# Minibinder mutations against a Bacteroidota MmcQ/YjbR family DNA-binding protein

Target, the MmcQ/YjbR family protein: MDIEALRTYCLSLSPEVEEKFPFQKFRAARDVLVFYIGGHMFCYFDINDLSRVSMKCSEEEAILLREQYDCIGLPYNANKNFAKYWIGIDITRADDELIKRLIKGSLEIVGKKSITV

Starting binder: MSTAERLRRRRSRGEAGNEAEKPPLVRAAVRVIERLEAAGLDEISSELQSLAMIYYTLDNSDPDGSASEVVRLYEAAVRRMIARGERALRRA

A model of the two together, with the target as the first chain:
């Protein structure tokens, strides 16, 4: 998957999805592109490095995915301490349907508000 | 023009509004980062930038608080790094 296909898919998930570069005050992160749902990040990456397209994931699934797929690892600018709930995907090597499923899964996790109210 | 170059050009058109929406701790970190860079303290500034970016990303992407243990670790790390940056500025 290339960056245009990635952007198109993220934007297709809802008319409320917003695309921003929020880190202009951070020299090393000025090229980090972020997709938001309801003001919350669900997908982010450095536009110069598509090997770590990053998203939210359940703890259990993140462990299984990193064990199963060579193209799945740590999220952008991460260490093991916060990889518990996030993953990074190399979209240049991963299957397109896997990428789409995981991005949609991240949007559902991050976009879910407390339903008990 | 490459896709990356086109996207870089878009980012320059909308940046003023983004800063007002950030958490107070991230905004405090930005003020210290700017002072550190003006003083030529680039290594300390770079470390604070990385931590503040991570904190904002984690906090913003965890609205239900399921990862709050990790968010709190990075909140504390940002506060400590701000204090370290401020001490370095006093000695510069």
């Amino acid at each position: 998957m290339d960056i245009e296909a990635l952007r198109t898919y993220c934007l297709s998930l809802s008319p409320e999805v917003e695309e921003k570069f929020p880190f202009q005050k951070f020299r090393a992160a000025r090229d980090v592109l972020v997709f938001y749902i309801g003001g919350h990040m669900f997908c982010y990456f450095d536009i110069n490095d598509l090997s770590r397209v990053s998203m939210k994931c359940s703890e259990e699934e993140a462990i299984l995915l990193r064990e199963q797929y060579d193209c799945i690892g740590l999220p952008y600018n991460a260490n093991k301490n916060f990889a518990k709930y996030w993953i990074g995907i190399d979209i240049t090597r991963a299957d397109d349907e896997l990428i789409k499923r995981l991005i949609k899964g991240s949007l559902e996790i991050v976009g879910k508000k407390s339903i008990t109210v | 023009m490459s896709t990356a170059e086109r996207l870089r050009r878009r980012r320059s058109r909308g940046e003023a509004g983004n800063e007002a929406e950030k958490p107070p701790l991230v905004r405090a970190a930005v003020r210290v980062i700017e002072r550190l860079e003006a003083a030529g303290l680039d290594e300390i500034s770079s470390e604070l930038q990385s931590l503040a970016m991570i904190y904002y990303t984690l906090d913003n992407s965890d609205p239900d608080g399921s990862a709050s243990e990790v968010v709190r670790l990075y909140e504390a790390a940002v506060r400590r790094m701000i204090a370290r940056g401020e001490r370095a500025l006093r000695r510069a």

All structures and outcomes below were computed, and none was confirmed by experiment.

## Round 1: Ala16Leu

Ala16Leu made the modelled interaction much stronger and was carried forward. In the binder's first loop, alanine had made no lasting contact. Leucine lay against target Glu19, Lys20 and Phe21, and its backbone hydrogen-bonded to that of Phe21. Nearby, binder Asn18 gained a hydrogen bond to target Tyr36. The longer nonpolar side chain probably helped seat the loop along this edge of the target.

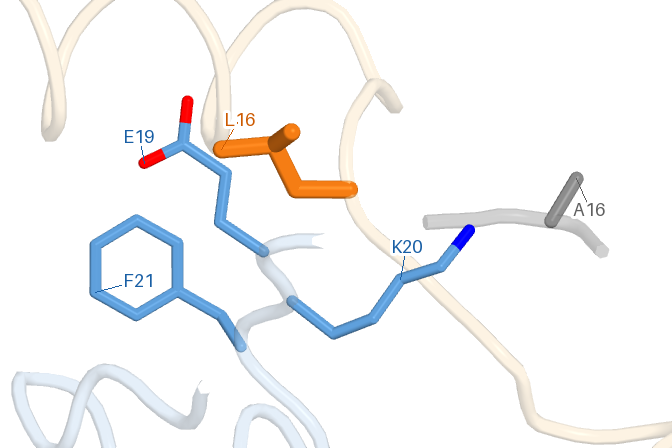
Ala16Leu beside target Glu19, Lys20 and Phe21, with the old side chain gray, the new one orange and target residues blue. Only one of the repeated predictions is pictured each time, with dashes for its possible hydrogen bonds; the description keeps to bonds found in a majority of the models.

## Round 2: Lys22Gln, Val30Lys and Gln49Lys

Together, Lys22Gln, Val30Lys and Gln49Lys brought a large predicted loss, with no reliable placement of the binder. The original residues had all held one target loop: Lys22 at Pro22, Val30 at Lys25 and Phe26, and Gln49 at Phe26 and the Arg27 backbone. New lysines may have suited this positively charged loop poorly, but no single mutation could be blamed.

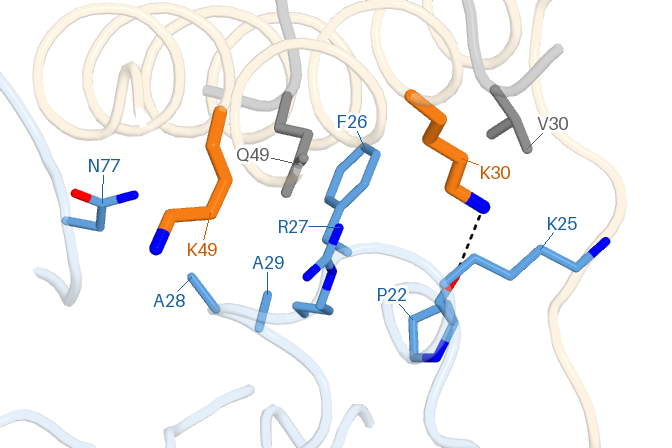
Gln49Lys and Val30Lys with target Pro22, Lys25, Phe26, Arg27 and Asn77.

## Round 3: Asn18Gly

Asn18Gly ranked lower than the best design so far. The loop asparagine had rested against target Lys20 and Pro22 and hydrogen-bonded to Tyr36. Glycine made only a backbone hydrogen bond with target Phe21, which apparently could not compensate for the missing side chain and a more flexible loop.

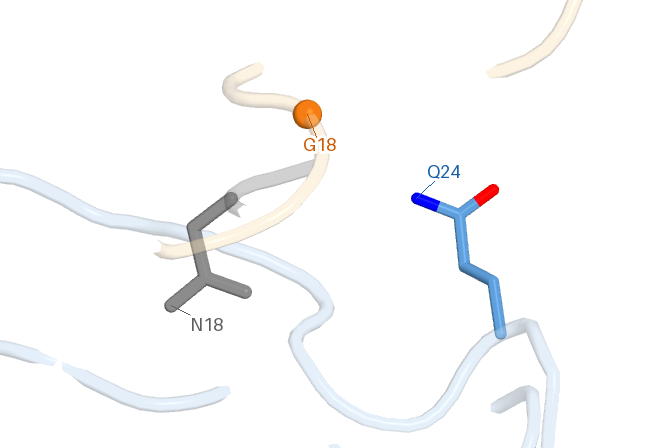
Asn18Gly near target Gln24.

## Round 4: Glu34Val

Glu34Val was predicted to impair binding. From the binder's second helix, glutamate had formed a salt bridge with target Lys25. Valine, short and uncharged, found no lasting partner, suggesting that the charge pair was useful.

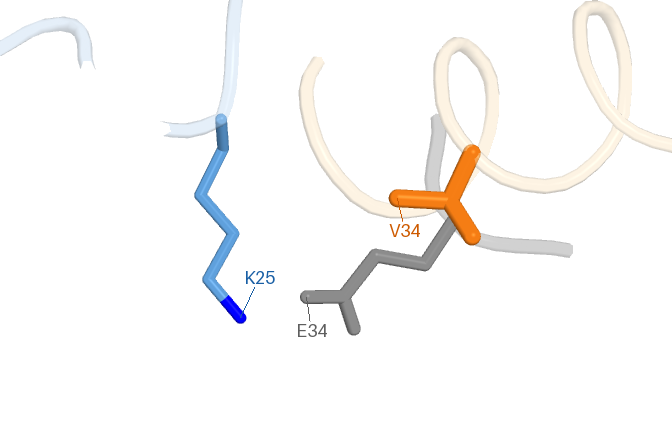
Glu34Val beside target Lys25.

## Round 5: Arg10Phe

With Arg10Phe, the design came out behind in the prediction. This first-helix arginine had paired with target Glu19 despite sitting near the positive target Arg7. Phenylalanine instead met target Ile3, Glu4, Arg7 and Leu33, while binder Thr3 lost its hold on Ile3 and Glu4. The new packing seemed not to repay the lost salt bridge and the disturbance along the helix.

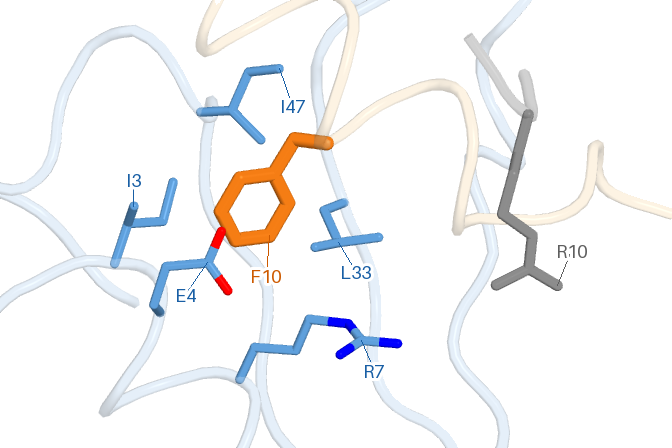
Arg10Phe among target Ile3, Glu4, Arg7, Leu33 and Ile47.

## Round 6: Glu15Leu, Asp62Gln and Val70Thr

The combination of Glu15Leu, Asp62Gln and Val70Thr ranked far lower, and the prediction settled on no trustworthy complex. Loop residues Glu15 and Asp62 had only grazed target Gln24 and Lys56, respectively, while Val70 in the fourth helix had leaned on target Asn81. Such modest contacts did not explain so large a loss.

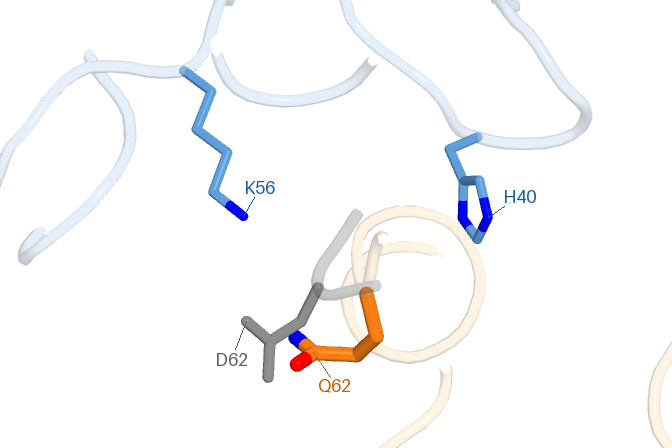
Asp62Gln near target His40 and Lys56.

## Round 7: Asn18Glu

The modelled interaction became much weaker with Asn18Glu. Glutamate merely brushed target Lys20, giving up asparagine's contact with Pro22 and its hydrogen bond to Tyr36. Binder Arg10 also lost its salt bridge to target Glu19. Taken with the glycine result, this suggested that the site suited a compact, neutral hydrogen-bonding side chain.

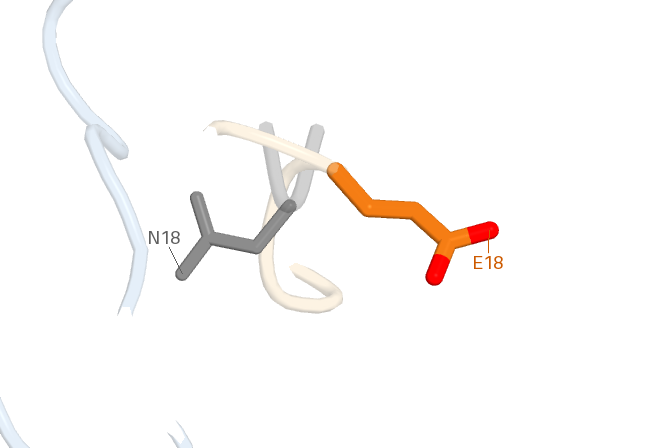
Close-up of Asn18Glu on the binder.

## Round 8: Leu16Phe

Leu16Phe gave a predicted loss. The ring still touched target Glu19 and Phe21 but lacked leucine's contact with Lys20, and the backbone hydrogen bond to Phe21 passed to binder Gly17. The binder's first helix also lost polar contacts with target Glu4. The flat ring may have shifted the loop into a poorer fit.

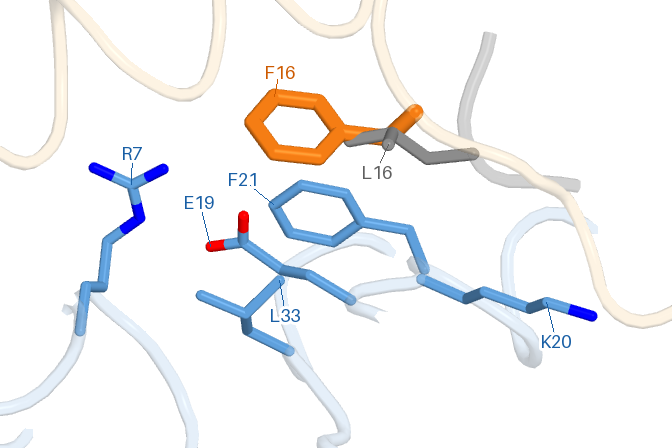
Leu16Phe with target Arg7, Glu19, Lys20, Phe21 and Leu33.

## Round 9: Leu16Lys

Leu16Lys also ranked below the best design so far. Lysine kept none of leucine's contacts with target Glu19, Lys20 and Phe21, and the hydrogen bond from binder Asn18 to target Tyr36 disappeared. A charged side chain probably favored solvent over this surface, even with Glu19 nearby.

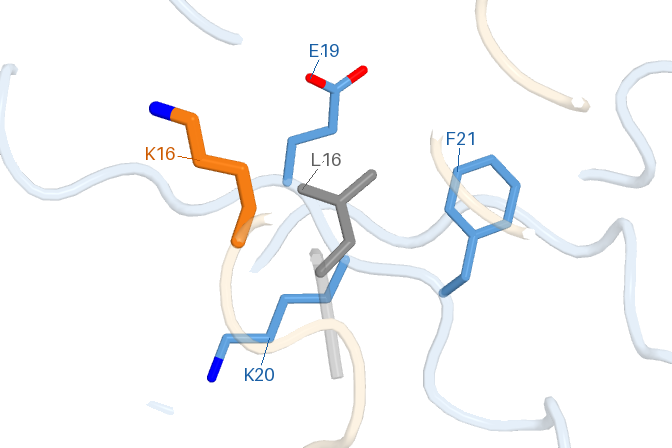
Leu16Lys beside target Glu19, Lys20 and Phe21.

## Round 10: Ser61Glu

Ser61Glu was predicted to impair binding severely. At the end of the third helix, serine had sat against target Trp86, its backbone hydrogen-bonded to target Lys56. Glutamate reached target Met41 and Phe82 and hydrogen-bonded to Trp86, but the Lys56 bond was gone, and binder Tyr56 and Thr57 lost contact with Met41. A larger, charged group probably crowded this mostly nonpolar patch.

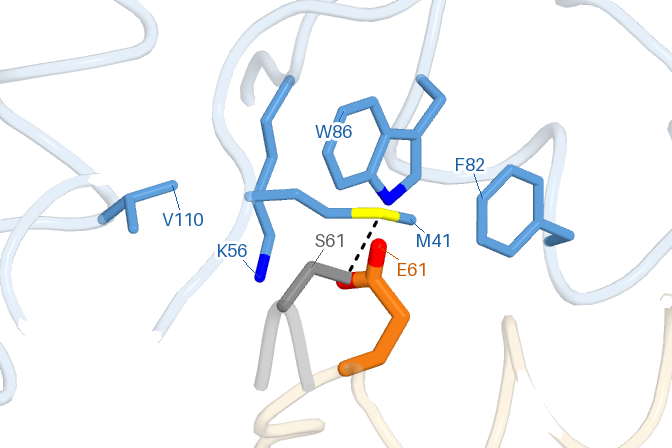
Ser61Glu among target Met41, Lys56, Phe82, Trp86 and Val110.

## Round 11: Leu7Ile, Glu19Asp and Ser66Ala

The design carrying Leu7Ile, Glu19Asp and Ser66Ala came out behind in the prediction. In the first helix, isoleucine kept leucine's contacts with target Arg7 and Phe21 but exchanged Leu33 for Ile3 and Ile47. Binder positions 19 and 66 were marginal before and after. Salt bridges from binder Arg6 and Arg10 to target Glu4 and Glu19 were lost, possibly through a shift of the helix, though the mutations' effects could not be separated.

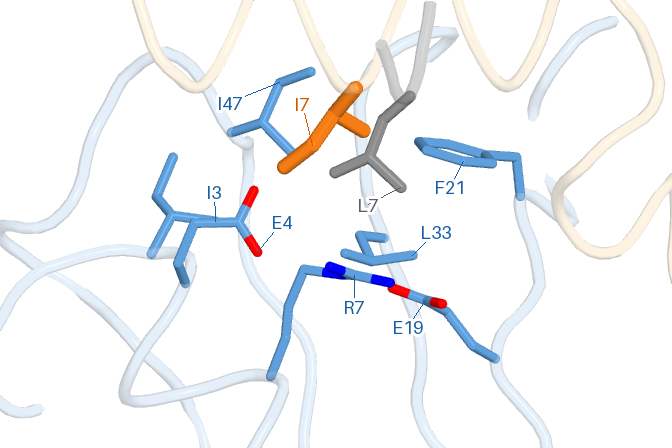
Leu7Ile with target Ile3, Arg7, Phe21, Leu33 and Ile47.

## Round 12: Gln49Ile, Leu58Pro and Asn60Thr

A large predicted loss followed Gln49Ile, Leu58Pro and Asn60Thr, leaving the binder's position uncertain. All lay in the third helix, where Gln49 had hydrogen-bonded to the target Arg27 backbone, Leu58 had touched target Phe82, and Asn60 had hydrogen-bonded to the backbones of target Gly39 and Met41. Losing the amides could have mattered, as could a helix-breaking proline.

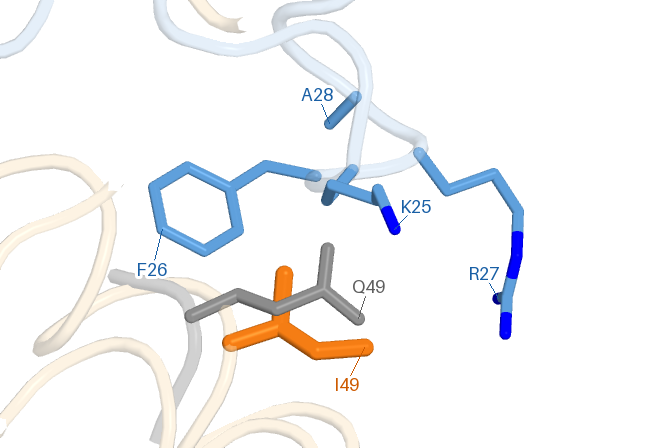
Gln49Ile beside target Lys25, Phe26, Arg27 and Ala28.

## Round 13: Glu37Gln, Asp42Gln and Asn60Glu

Glu37Gln, Asp42Gln and Asn60Glu together ranked far lower, again without a dependable binding arrangement. Binder Glu37 had formed a salt bridge with target Arg27, which Asp42 had just reached, and both charges were removed. Glutamate at binder position 60 also lacked asparagine's ability to donate side-chain hydrogen bonds to the target backbone. Either change was a plausible cause.

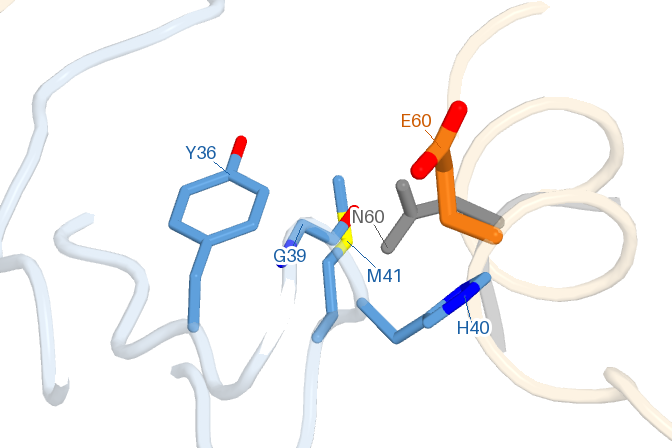
Asn60Glu near target Tyr36, Gly39, His40 and Met41.

## Round 14: Met53Phe, Thr57Val and Tyr74Glu

Met53Phe, Thr57Val and Tyr74Glu were jointly predicted to improve binding, giving a new best design so far. In the third helix, Phe53 kept methionine's contacts with target Phe23, Phe26 and Ala29 and added Val32, Tyr44, Tyr76 and Asn77. Val57 met the same target residues as threonine (Met41, Tyr44, Phe82 and Trp86), with a methyl group replacing the hydroxyl. In the fourth helix, Glu74 hydrogen-bonded to target Asn79, as tyrosine had, and also to Asn81.

Fuller nonpolar packing and the added polar contact could each have helped, but none of the mutations was tested alone. The gain came even though binder Leu16 lost its contact with target Lys20 and its backbone bond to Phe21.

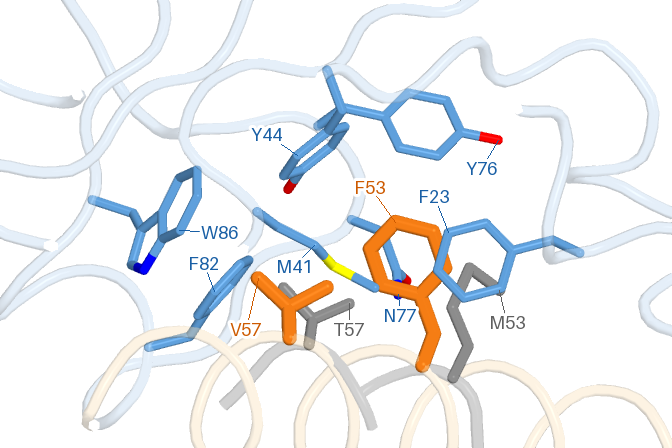
Met53Phe and Thr57Val among target Phe23, Met41, Tyr44, Tyr76, Phe82 and Trp86.

## Round 15: Arg8Glu and Leu58Ala

Arg8Glu with Leu58Ala left the predicted interaction about the same, and the pair was not kept. In the first helix, arginine's hydrogen bond to target Asn48 gave way to a glutamate near the similarly negative target Asp31. Ala58 still touched target Phe82, and binder Ile54 gained contacts with target Asn77 and Ala78. Neither original side chain seemed essential, although opposing effects might have cancelled.

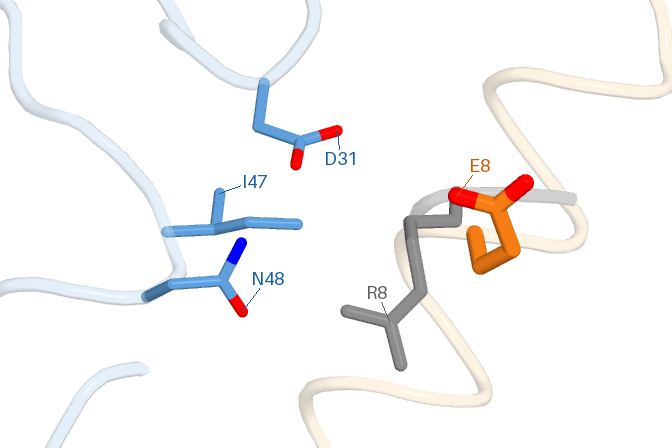
Arg8Glu near target Asp31, Ile47 and Asn48.

## Round 16: Leu16Trp

Leu16Trp ranked level with the best design so far, so leucine stayed. In this background, leucine rested only on target Gln24, and tryptophan added Phe21 without a predicted benefit. Because the loop sat differently than when phenylalanine was tried, tolerance for a ring here may have depended on its arrangement.

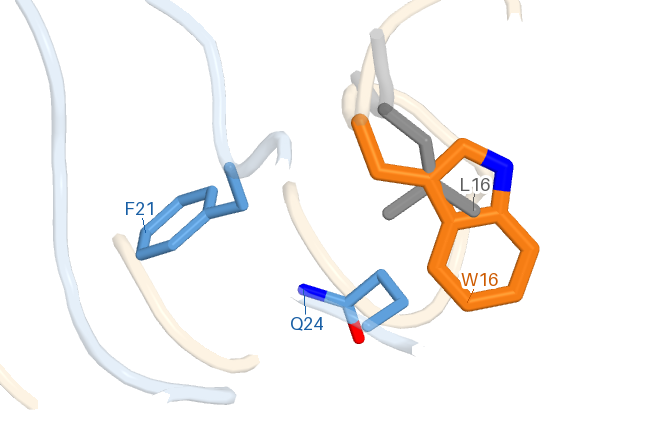
Leu16Trp beside target Phe21 and Gln24.

## Round 17: Gln49Phe and Val57Tyr

Gln49Phe and Val57Tyr made the modelled interaction far weaker. Phe49 spread across target Phe23, Phe26, Ala28 and Ala29 but lost glutamine's hydrogen bond to the Arg27 backbone. Tyr57 reached target Phe23 and Val34 while losing Trp86. Binder Val30 and Glu37 also parted from target Lys25 and Arg27, respectively. The added bulk may have pushed the helices and target loop apart, with either ring or both responsible.

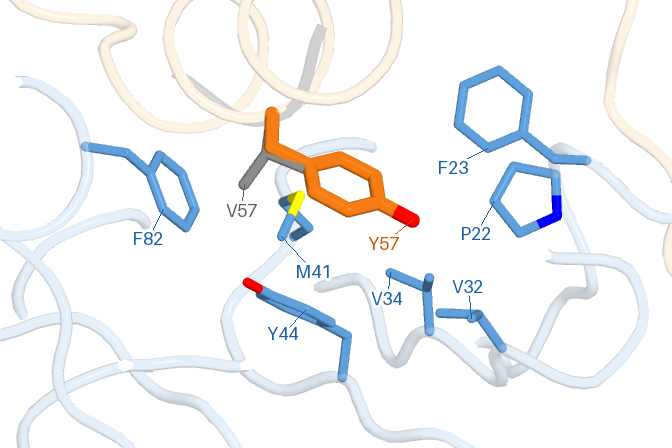
Val57Tyr among target Phe23, Val34, Met41, Tyr44 and Phe82.

## Round 18: Arg9Glu and Leu73Arg

Arg9Glu and Leu73Arg produced a predicted gain and were both kept. Position 9 in the first helix had no persistent target contact with either residue. In the fourth helix, Leu73 had skimmed target Asn81, whereas Arg73 lay near the positive target Lys84, so direct contacts did not explain the gain. Binder Leu7 returned to target Phe21, and Leu16 recovered its Lys20 contact and its backbone bond to Phe21. Glu9 might have steadied its arginine-rich helix, but that remained a guess.

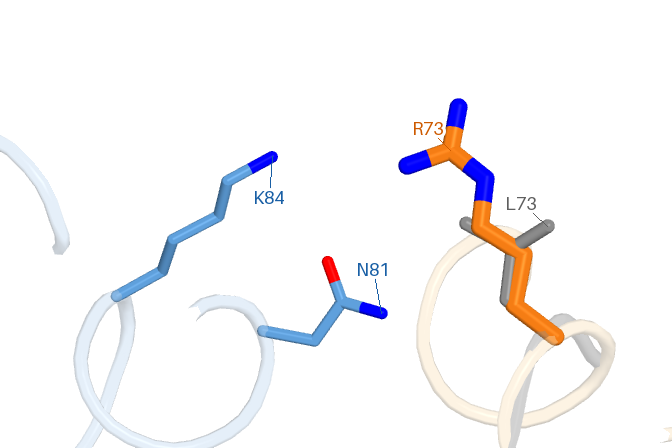
Leu73Arg near target Asn81 and Lys84.

## The resulting design

The best design overall carried Arg9Glu, Ala16Leu, Met53Phe, Thr57Val, Leu73Arg and Tyr74Glu. It ranked far higher than the start, with a confidently predicted interface.

Final binder: MSTAERLRERRSRGELGNEAEKPPLVRAAVRVIERLEAAGLDEISSELQSLAFIYYVLDNSDPDGSASEVVRREEAAVRRMIARGERALRRA

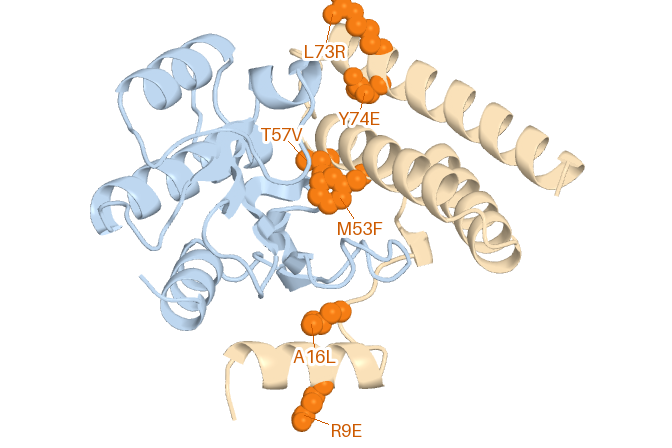
The final complex, with the target pale blue, the binder pale orange and side chains that differ from the start as orange spheres.

## What the predictions favored for this target

The predictions favored a binder helix laid across the target's aromatic-rich surface of Phe23, Phe26, Met41, Tyr44, Phe82 and Trp86. The preferred design placed phenylalanine at binder position 53 and a compact valine at 57, supported by Ile54 and Tyr56, with a small serine at 61. Flanking amides, binder Gln49 and Asn60, hydrogen-bonded to the target backbone. Every variant replacing either ranked far lower, though always alongside other mutations.

Along target Glu19 to Pro22, the predictions favored leucine at binder position 16, matched only by tryptophan in a later background, and asparagine at 18, within reach of target Tyr36. Complementary charges lined the rim: binder Arg10 paired with target Glu19, binder Glu34 with target Lys25, and binder Glu37 with target Arg27. Binder Glu74 bonded to target Asn79 and Asn81, although neither it nor Glu37 was tested alone.

The changes to avoid, by these predictions, were lysine or phenylalanine at binder position 16, glycine or glutamate at 18, glutamate at 61, large rings together at 49 and 57, and nonpolar replacements for the salt bridges at 10 and 34. Touching more target residues often brought no predicted gain, especially when existing hydrogen bonds or charge pairs were lost.